# Editing a nanobody against a Shewanella antitoxin protein

The target is an antitoxin Xre/MbcA/ParS-like toxin-binding domain-containing protein from Shewanella.

Target sequence: MSTAHTNYQELKNALKCFFSVEEQMYLIPILLSWAGNAEKAMFWFNHQKIPAFGGQTAKLVCENGNQTLFMEYIHSAELGGYA

Starting nanobody, numbered sequentially like the target: QVQLVESGGGLAKPGGSLRLSCVATGTIRNLIATGWYRQAPGKDRELVAEITAFGIIKYADSVKGRFTISRDDAKNAVYLQMSDLKSEDTAVYYCNIRLALRLFFPDDEESYWGQGTRVTVSS

The predicted pose of the binder on its target:
């Protein structure tokens, strides 16, 4: 099993409580492309405060039920703000 | 490169109202927040009100319940509705916009400021 495949499965397991399978298929490759591996992606998700969300982490945004806004944030990061 | 132009300042009586406007021109990417600061003579510049890209609002304690911040994204504008004005509100008001250099590492910010609009509250 490749390292990329293992990282995908690790993120899927960690994120499935917040995101549908379709959302995971979009989100996980983006996080891995940026972070390099599942461990770094989850550290960012759990601990990086995001000023655009008033200092909430991605985890807190999702726990508050705002997954749609989080996906818009990721979409903006993917496009470099050309949304 | 972003340019900010404030308007709406002027003279008001205590208890009066003013509405400040700030229009941004240029490329707005990776918005973190936009808002208003003020500086009275002899004092440090202080936050008055801020609204984040995703709608989280913060007010200075001294203006809560009297001032309201809002955004119009179609116009790249931010507004400050000032009500129940007091002499302590006399200051130059500055529009501010904060942009992230990289969305995944939002600690790297750029900040842009307007030239200021003067508000004077006197009887």
């Amino acid at each position: 099993m490749s390292t990329a495949h293992t990282n995908y499965q690790e993120l899927k397991n960690a994120l499935k409580c917040f995101f549908s399978v379709e959302e995971q298929m979009y989100l996980i490759p983006i996080l891995l492309s940026w972070a390099g591996n599942a461990e770094k992606a989850m550290f960012w998700f759990n601990h990086q405060k995001i000023p655009a969300f008033g200092g909430q982490t991605a985890k807190l945004v999702c726990e508050n039920g705002n997954q749609t806004l989080f996906m818009e944030y990721i979409h903006s990061a993917e496009l470099g703000g050309y949304a | 490169q972003v340019q900010l132009v404030e308007s709406g300042g002027g003279l008001a009586k205590p208890g009066g109202s003013l509405r400040l406007s700030c229009v941004a021109t240029g490329t707005i990417r990776n918005l973190i927040a936009t808002g208003w600061y003020r500086q009275a003579p002899g004092k440090d510049r202080e936050l008055v009100a801020e609204i984040t890209a995703f709608g989280i609002i913060k007010y200075a304690d001294s203006v809560k319940g009297r001032f309201t911040i809002s955004r119009d994204d179609a116009k790249n504008a931010v507004y400050l509705q000032m009500s129940d004005l007091k002499s302590e509100d006399t200051a130059v008001y500055y529009c501010n916009i904060r942009l992230a250099l990289r969305l995944f590492f939002p600690d790297d910010e750029e900040s842009y400021w307007g030239q200021g609009t003067r508000v004077t509250v006197s009887s």

All structures and binding outcomes here are computed predictions, not measurements.

## Variant 1

Q: In the binder's CDR3, L103 contacts target Y73, S76 and A77, while F104 lies against target W34, W44, I74 and A77. What do L103->M and F104->M do?

A: Predicted affinity decreases, and the model finds no reliable placement. Flexible methionines may fill this hydrophobic patch less well, though neither edit is isolated.

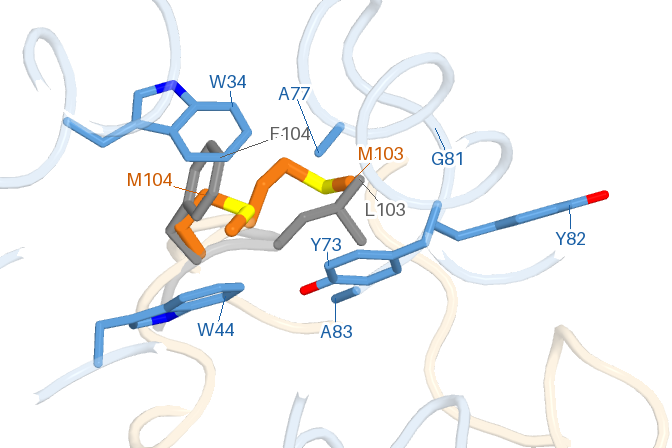
L103->M and F104->M near target W34, W44, Y73 and A77, with old side chains gray, new ones orange and target residues blue. In every panel, a dashed line is a polar contact in that particular model; the discussion ignores those that don't recur across predictions.

## Variant 2

Q: Binder R29 (CDR1) and T52 (CDR2) hydrogen-bond to the target backbone at G80 and A52, respectively. Binder F54 contacts target A52, F53, L69 and Y73, and R98 has no lasting partner. What follows from R29->H, T52->F, F54->I and R98->Y?

A: The variant is expected to be a weaker binder, with an uncertain pose. Losing T52's hydroxyl or F54's ring could explain this.

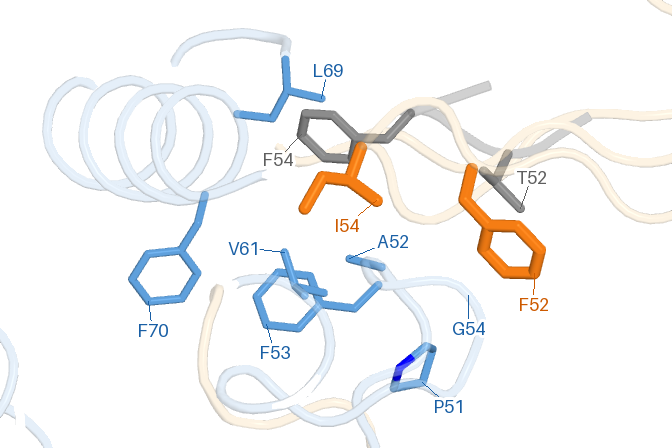
T52->F and F54->I near target A52, F53 and L69.

## Variant 3

Q: Besides its hydrophobic contacts, binder F104 hydrogen-bonds through its backbone to target W44. How does F104->N fare?

A: The modelled interaction gets weaker, and no dependable pose emerges. A small polar amide probably cannot replace a phenyl ring among the target's tryptophans.

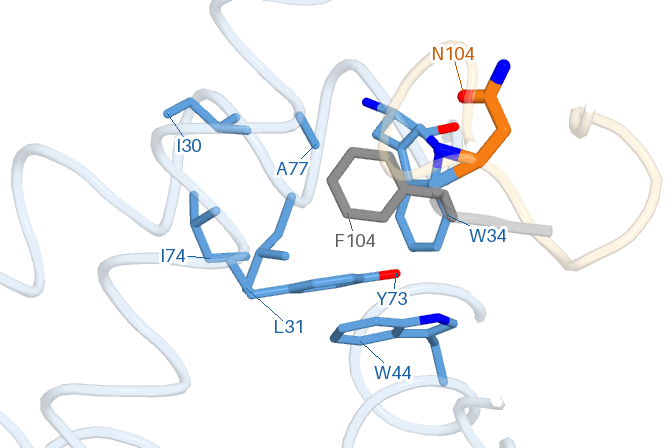
F104->N among target W34, W44, I74 and A77.

## Variant 4

Q: Binder I32 in CDR1 rests on target P51, while R98 in CDR3 makes no consistent contact. What about I32->L with R98->L?

A: Binding is less likely, by the model, and the docking is unresolved. Isoleucine's shape may suit P51, or R98 may support its own loop.

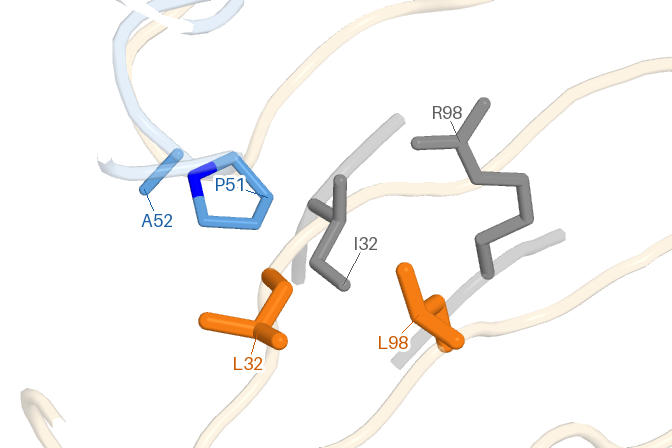
I32->L and R98->L, shown with target P51 and A52.

## Variant 5

Q: Binder R29 bonds to target G80, L31 grazes target A52, I32 meets target P51, and R98 lacks a regular partner. What happens with R29->I, L31->M, I32->S and R98->T?

A: Predicted binding is weaker, with no trustworthy pose. Serine may give up the nonpolar contact with P51, but any of the edits could contribute.

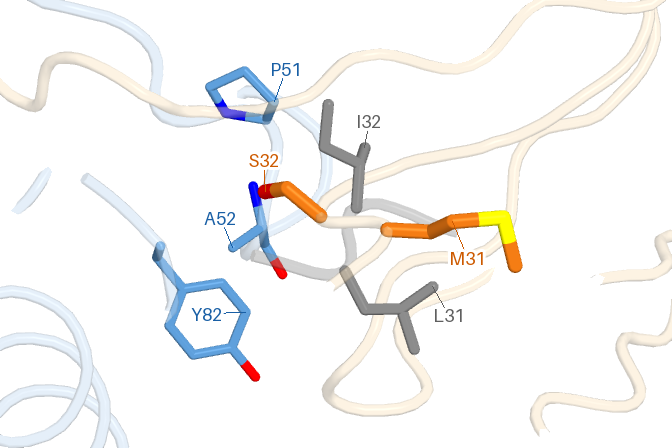
L31->M and I32->S near target P51, A52 and Y82.

## Variant 6

Q: Binder R29 bonds to the backbone of target G80, and R102 in CDR3 has no stable contact. What do R29->Q and R102->N bring?

A: Predicted affinity increases, and this becomes the working design. Q29 only brushes target G80 and Y82, and N102 finds no partner, so the contacts do not explain the gain.

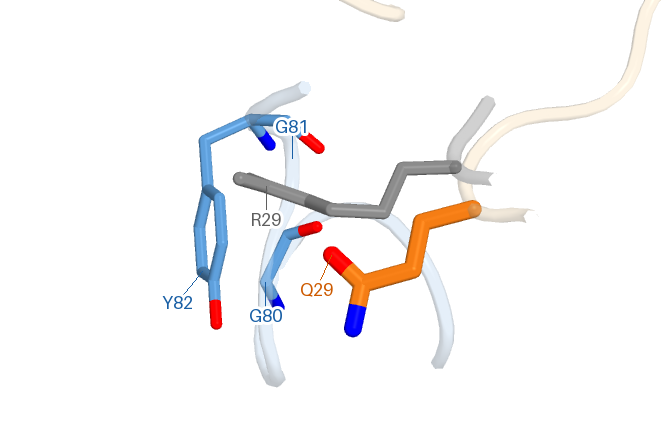
R29->Q beside target G80, G81 and Y82.

## Variant 7

Q: Binder I56 in CDR2 lies against target F53 and G54. What is the effect of I56->Q?

A: Predicted binding is about the same, so the edit is not kept. Glutamine preserves those contacts, and binder F54 gains a backbone-to-backbone hydrogen bond with target A52. This site apparently tolerates a polar side chain.

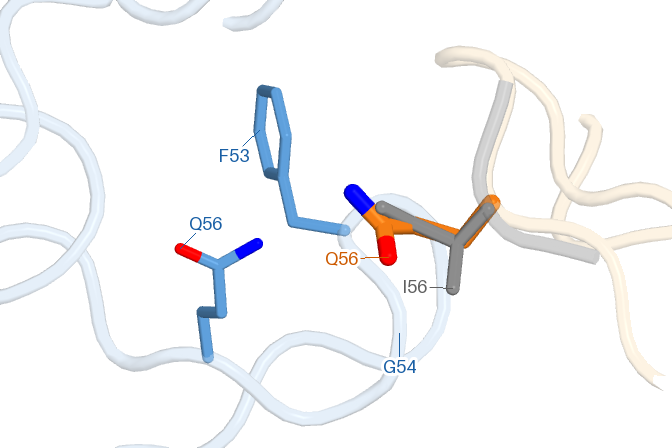
I56->Q beside target F53, G54 and Q56.

## Variant 8

Q: Binder L31 skims target A52, T52 bonds to that residue's backbone, L101 has no lasting contact, and F105 leans on target W34. How do L31->S, T52->K, L101->I and F105->Y fare?

A: The modelled interaction gets much weaker, and the binder cannot be placed reliably. A long, charged lysine may not fit where threonine did, though its effect is not isolated.

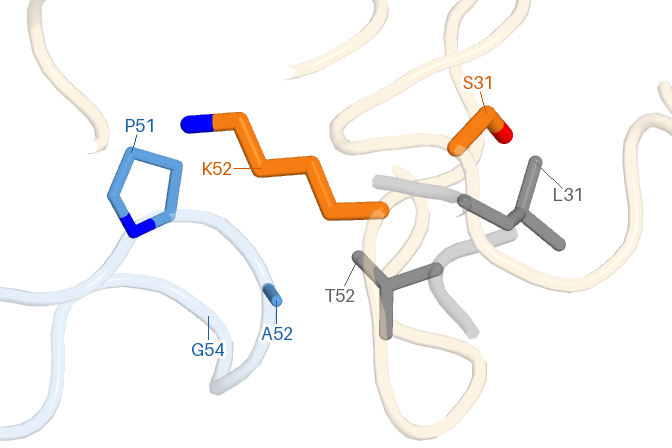
T52->K and L31->S near target P51, A52 and G54.

## Variant 9

Q: Binder N30 lightly touches target S76 and G80, I56 meets target F53 and G54, F105 meets target W34, and E109 has no regular partner. What results from N30->S, I56->Q, F105->L and E109->Y?

A: This variant is expected to be a much stronger binder and becomes the working design. S30 grazes target S76 and A77, Q56 keeps its neighbours, L105 only brushes W34, and Y109 makes no consistent contact.

Binder F54 again gains the backbone bond to target A52, and F104 now reaches target L31. Since I56->Q alone changes little, the other edits probably contribute, perhaps by letting F104 settle better.

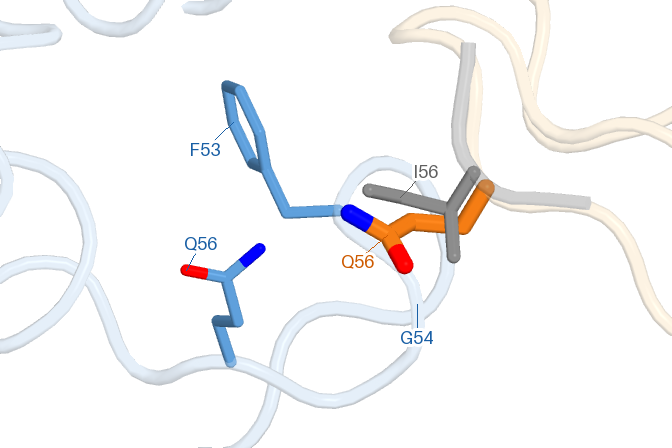
I56->Q with target F53, G54 and Q56.

## Variant 10

Q: Binder L31 has marginal contact with target A52, while F54 now sits among target A52, F53, L69, E72 and Y73. What do L31->Y and F54->S do?

A: Predicted affinity decreases sharply, leaving no credible pose. Serine probably leaves the ring's space empty, although the tyrosine may also cost something.

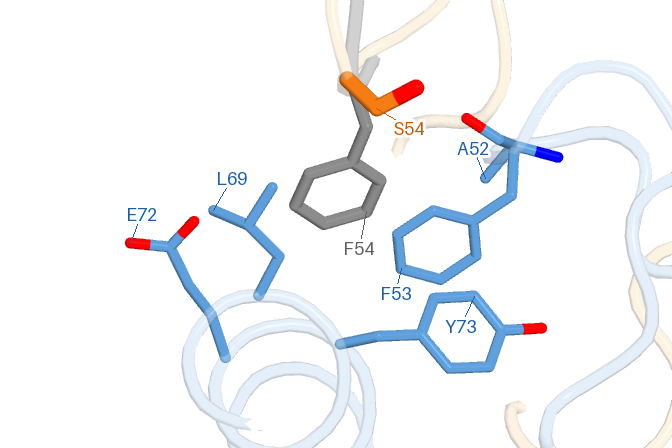
F54->S laid onto the earlier design's pose, with target A52, F53, L69, E72 and Y73.

## Variant 11

Q: Binder L103 now contacts target Y73, I74 and A77, and its backbone hydrogen-bonds to Y73. What does L103->I change?

A: Predicted binding is stronger, making this the working design. I103 keeps those contacts, binder Q29 gains a hydrogen bond to the backbone of target S76, and L105 rests more fully on target W34. Branching nearer the backbone may steady the loop against the target helix.

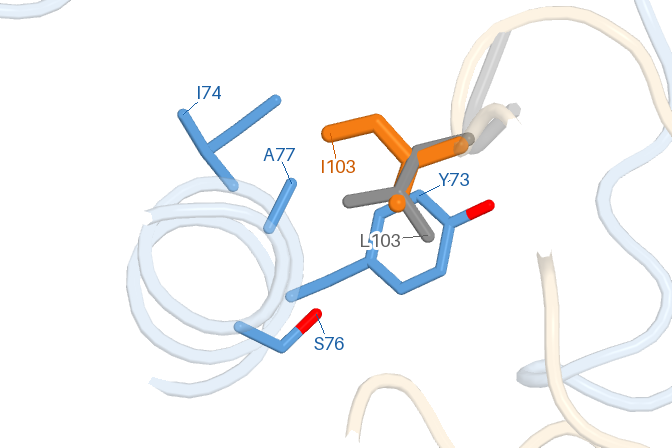
L103->I beside target Y73, I74, S76 and A77.

## Variant 12

Q: Binder F104 is now surrounded by target I30, L31, W34, W44 and I74. How does F104->H fare?

A: The variant is far less likely to bind, by the model, and its pose is uncertain. Histidine is aromatic but smaller and more polar, which suggests the pocket needs hydrophobic bulk as well as a ring.

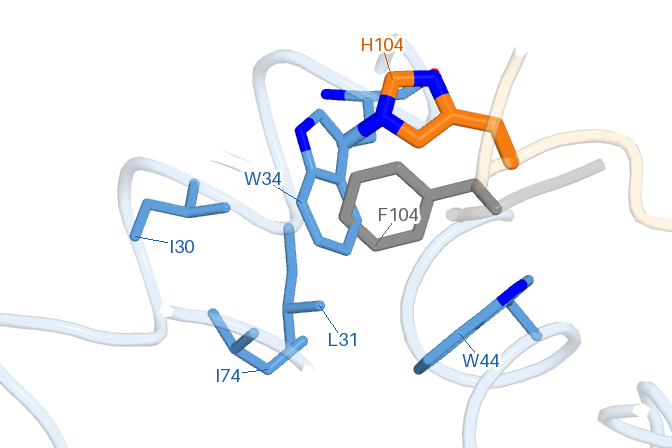
F104->H among target I30, L31, W34, W44 and I74.

## Variant 13

Q: Binder L31 grazes target A52, Q56 now hydrogen-bonds to the backbone of target G54, I103 bonds to target Y73, and L105 contacts target W34. What follows from L31->I, Q56->R, I103->P and L105->F?

A: Predicted binding is much weaker, with no settled placement. Proline lacks a backbone NH and restricts the loop, so it may disrupt the bond to Y73, but the other edits remain possible causes.

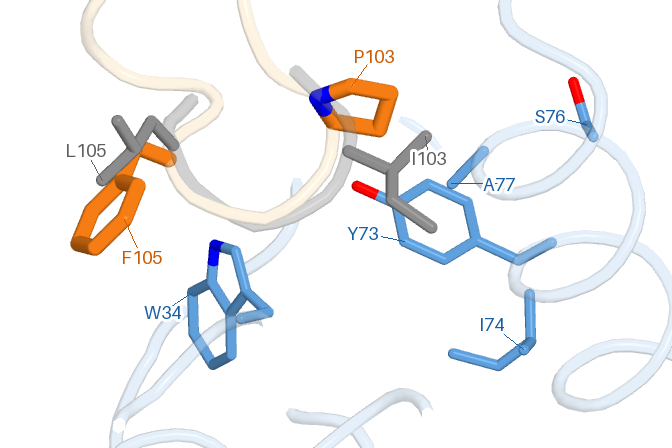
I103->P and L105->F near target W34, Y73, I74 and A77.

## Variant 14

Q: Binder F104 occupies the pocket at target W34 and W44, and L105 also touches W34. What about F104->L with L105->G?

A: The modelled interaction gets far weaker, and no reliable pose is found. Both edits remove nonpolar surface, and glycine may also loosen CDR3.

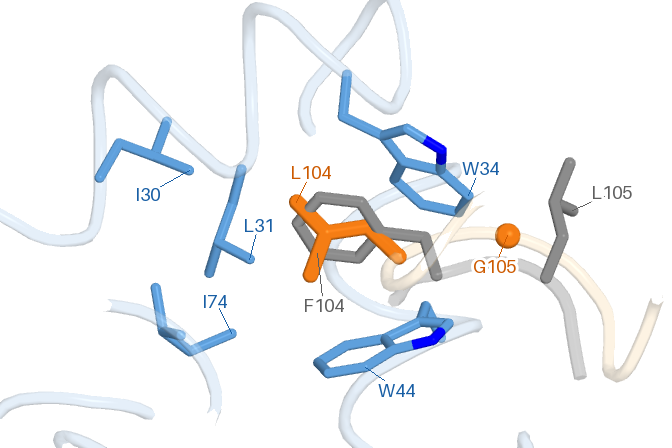
F104->L and L105->G near target I30, L31, W34, W44 and I74.

## Variant 15

Q: Binder L31 makes only glancing contact with target A52. What does L31->Y do alone?

A: Predicted affinity decreases. Y31 still just grazes A52, while binder S30 loses a hydrogen bond to target S76, perhaps because the ring shifts CDR1. The larger drop in variant 10 suggests that F54->S adds its own cost, though the backgrounds differ.

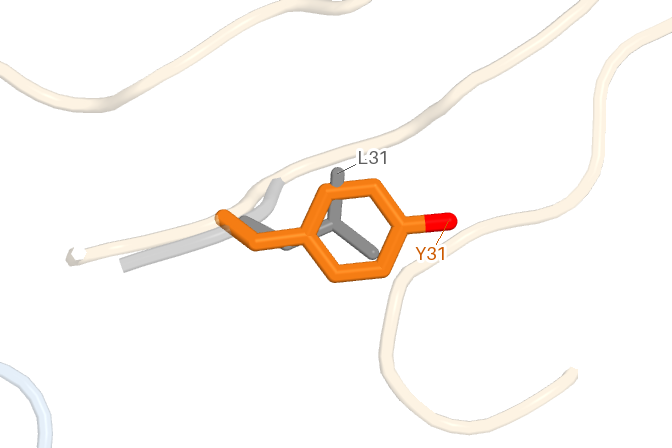
L31->Y, with no target residue close enough to be drawn.

## Variant 16

Q: Binder I32 rests on target P51, and F104 sits against target W34 and W44. What happens with I32->L and F104->L?

A: The variant is expected to be a much weaker binder, and its docking is unresolved. Leucine may underfill the pocket, but I32->L also appears in variant 4, so either edit could matter.

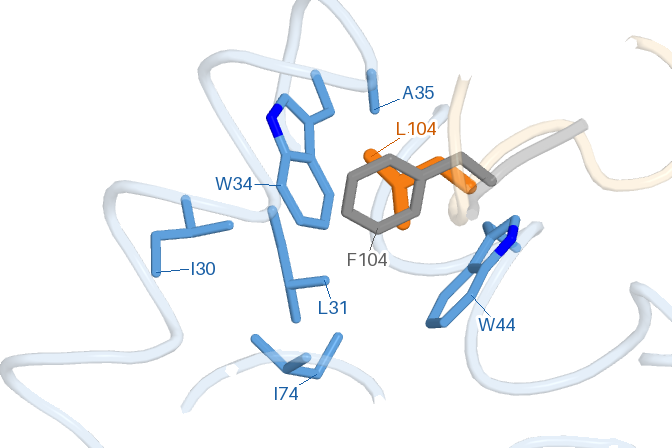
F104->L among target I30, L31, W34, W44 and I74.

## What the predictions favor

The best design is variant 11, carrying R29->Q, N30->S, I56->Q, R102->N, L103->I, F105->L and E109->Y. Its predicted binding is much stronger than the starting nanobody's, and its interface is modelled with confidence.

Final sequence: QVQLVESGGGLAKPGGSLRLSCVATGTIQSLIATGWYRQAPGKDRELVAEITAFGQIKYADSVKGRFTISRDDAKNAVYLQMSDLKSEDTAVYYCNIRLALNIFLPDDYESYWGQGTRVTVSS

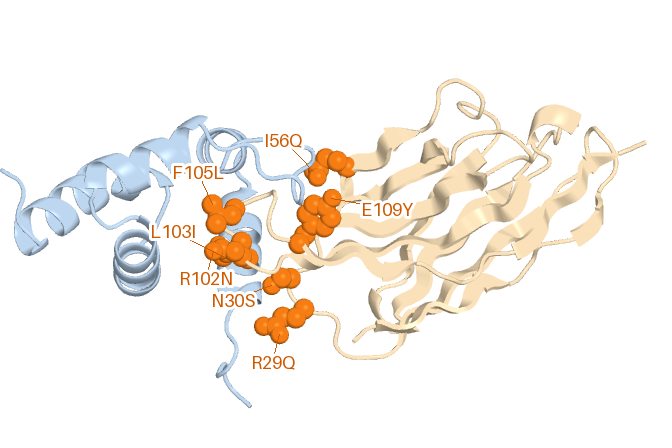
The final complex, with the target pale blue, the binder pale orange and side chains that differ from the start as orange spheres.

In CDR3, the predictions favor a large hydrophobic ring at binder position 104, where phenylalanine meets target I30, L31, W34, W44 and I74. Beside it, isoleucine is preferred to leucine at 103, against target Y73, I74 and A77. Binder L105 and P106 add nonpolar contact with target W34 and with Q48 and P51, respectively.

In CDR2, they favor keeping T52's hydroxyl at the backbone of target A52, and F54's ring among target F53, L69 and Y73. Binder position 56 accepts isoleucine or glutamine. In CDR1, polar Q29 and S30 hydrogen-bond to target S76, while I32 covers target P51.

The clearest edits to avoid are asparagine or histidine at binder position 104 and tyrosine at 31, each of which lowers predicted affinity alone. Replacing binder I32, T52 or F54, or putting proline at 103, also looks unfavorable, though that evidence comes only from combined edits.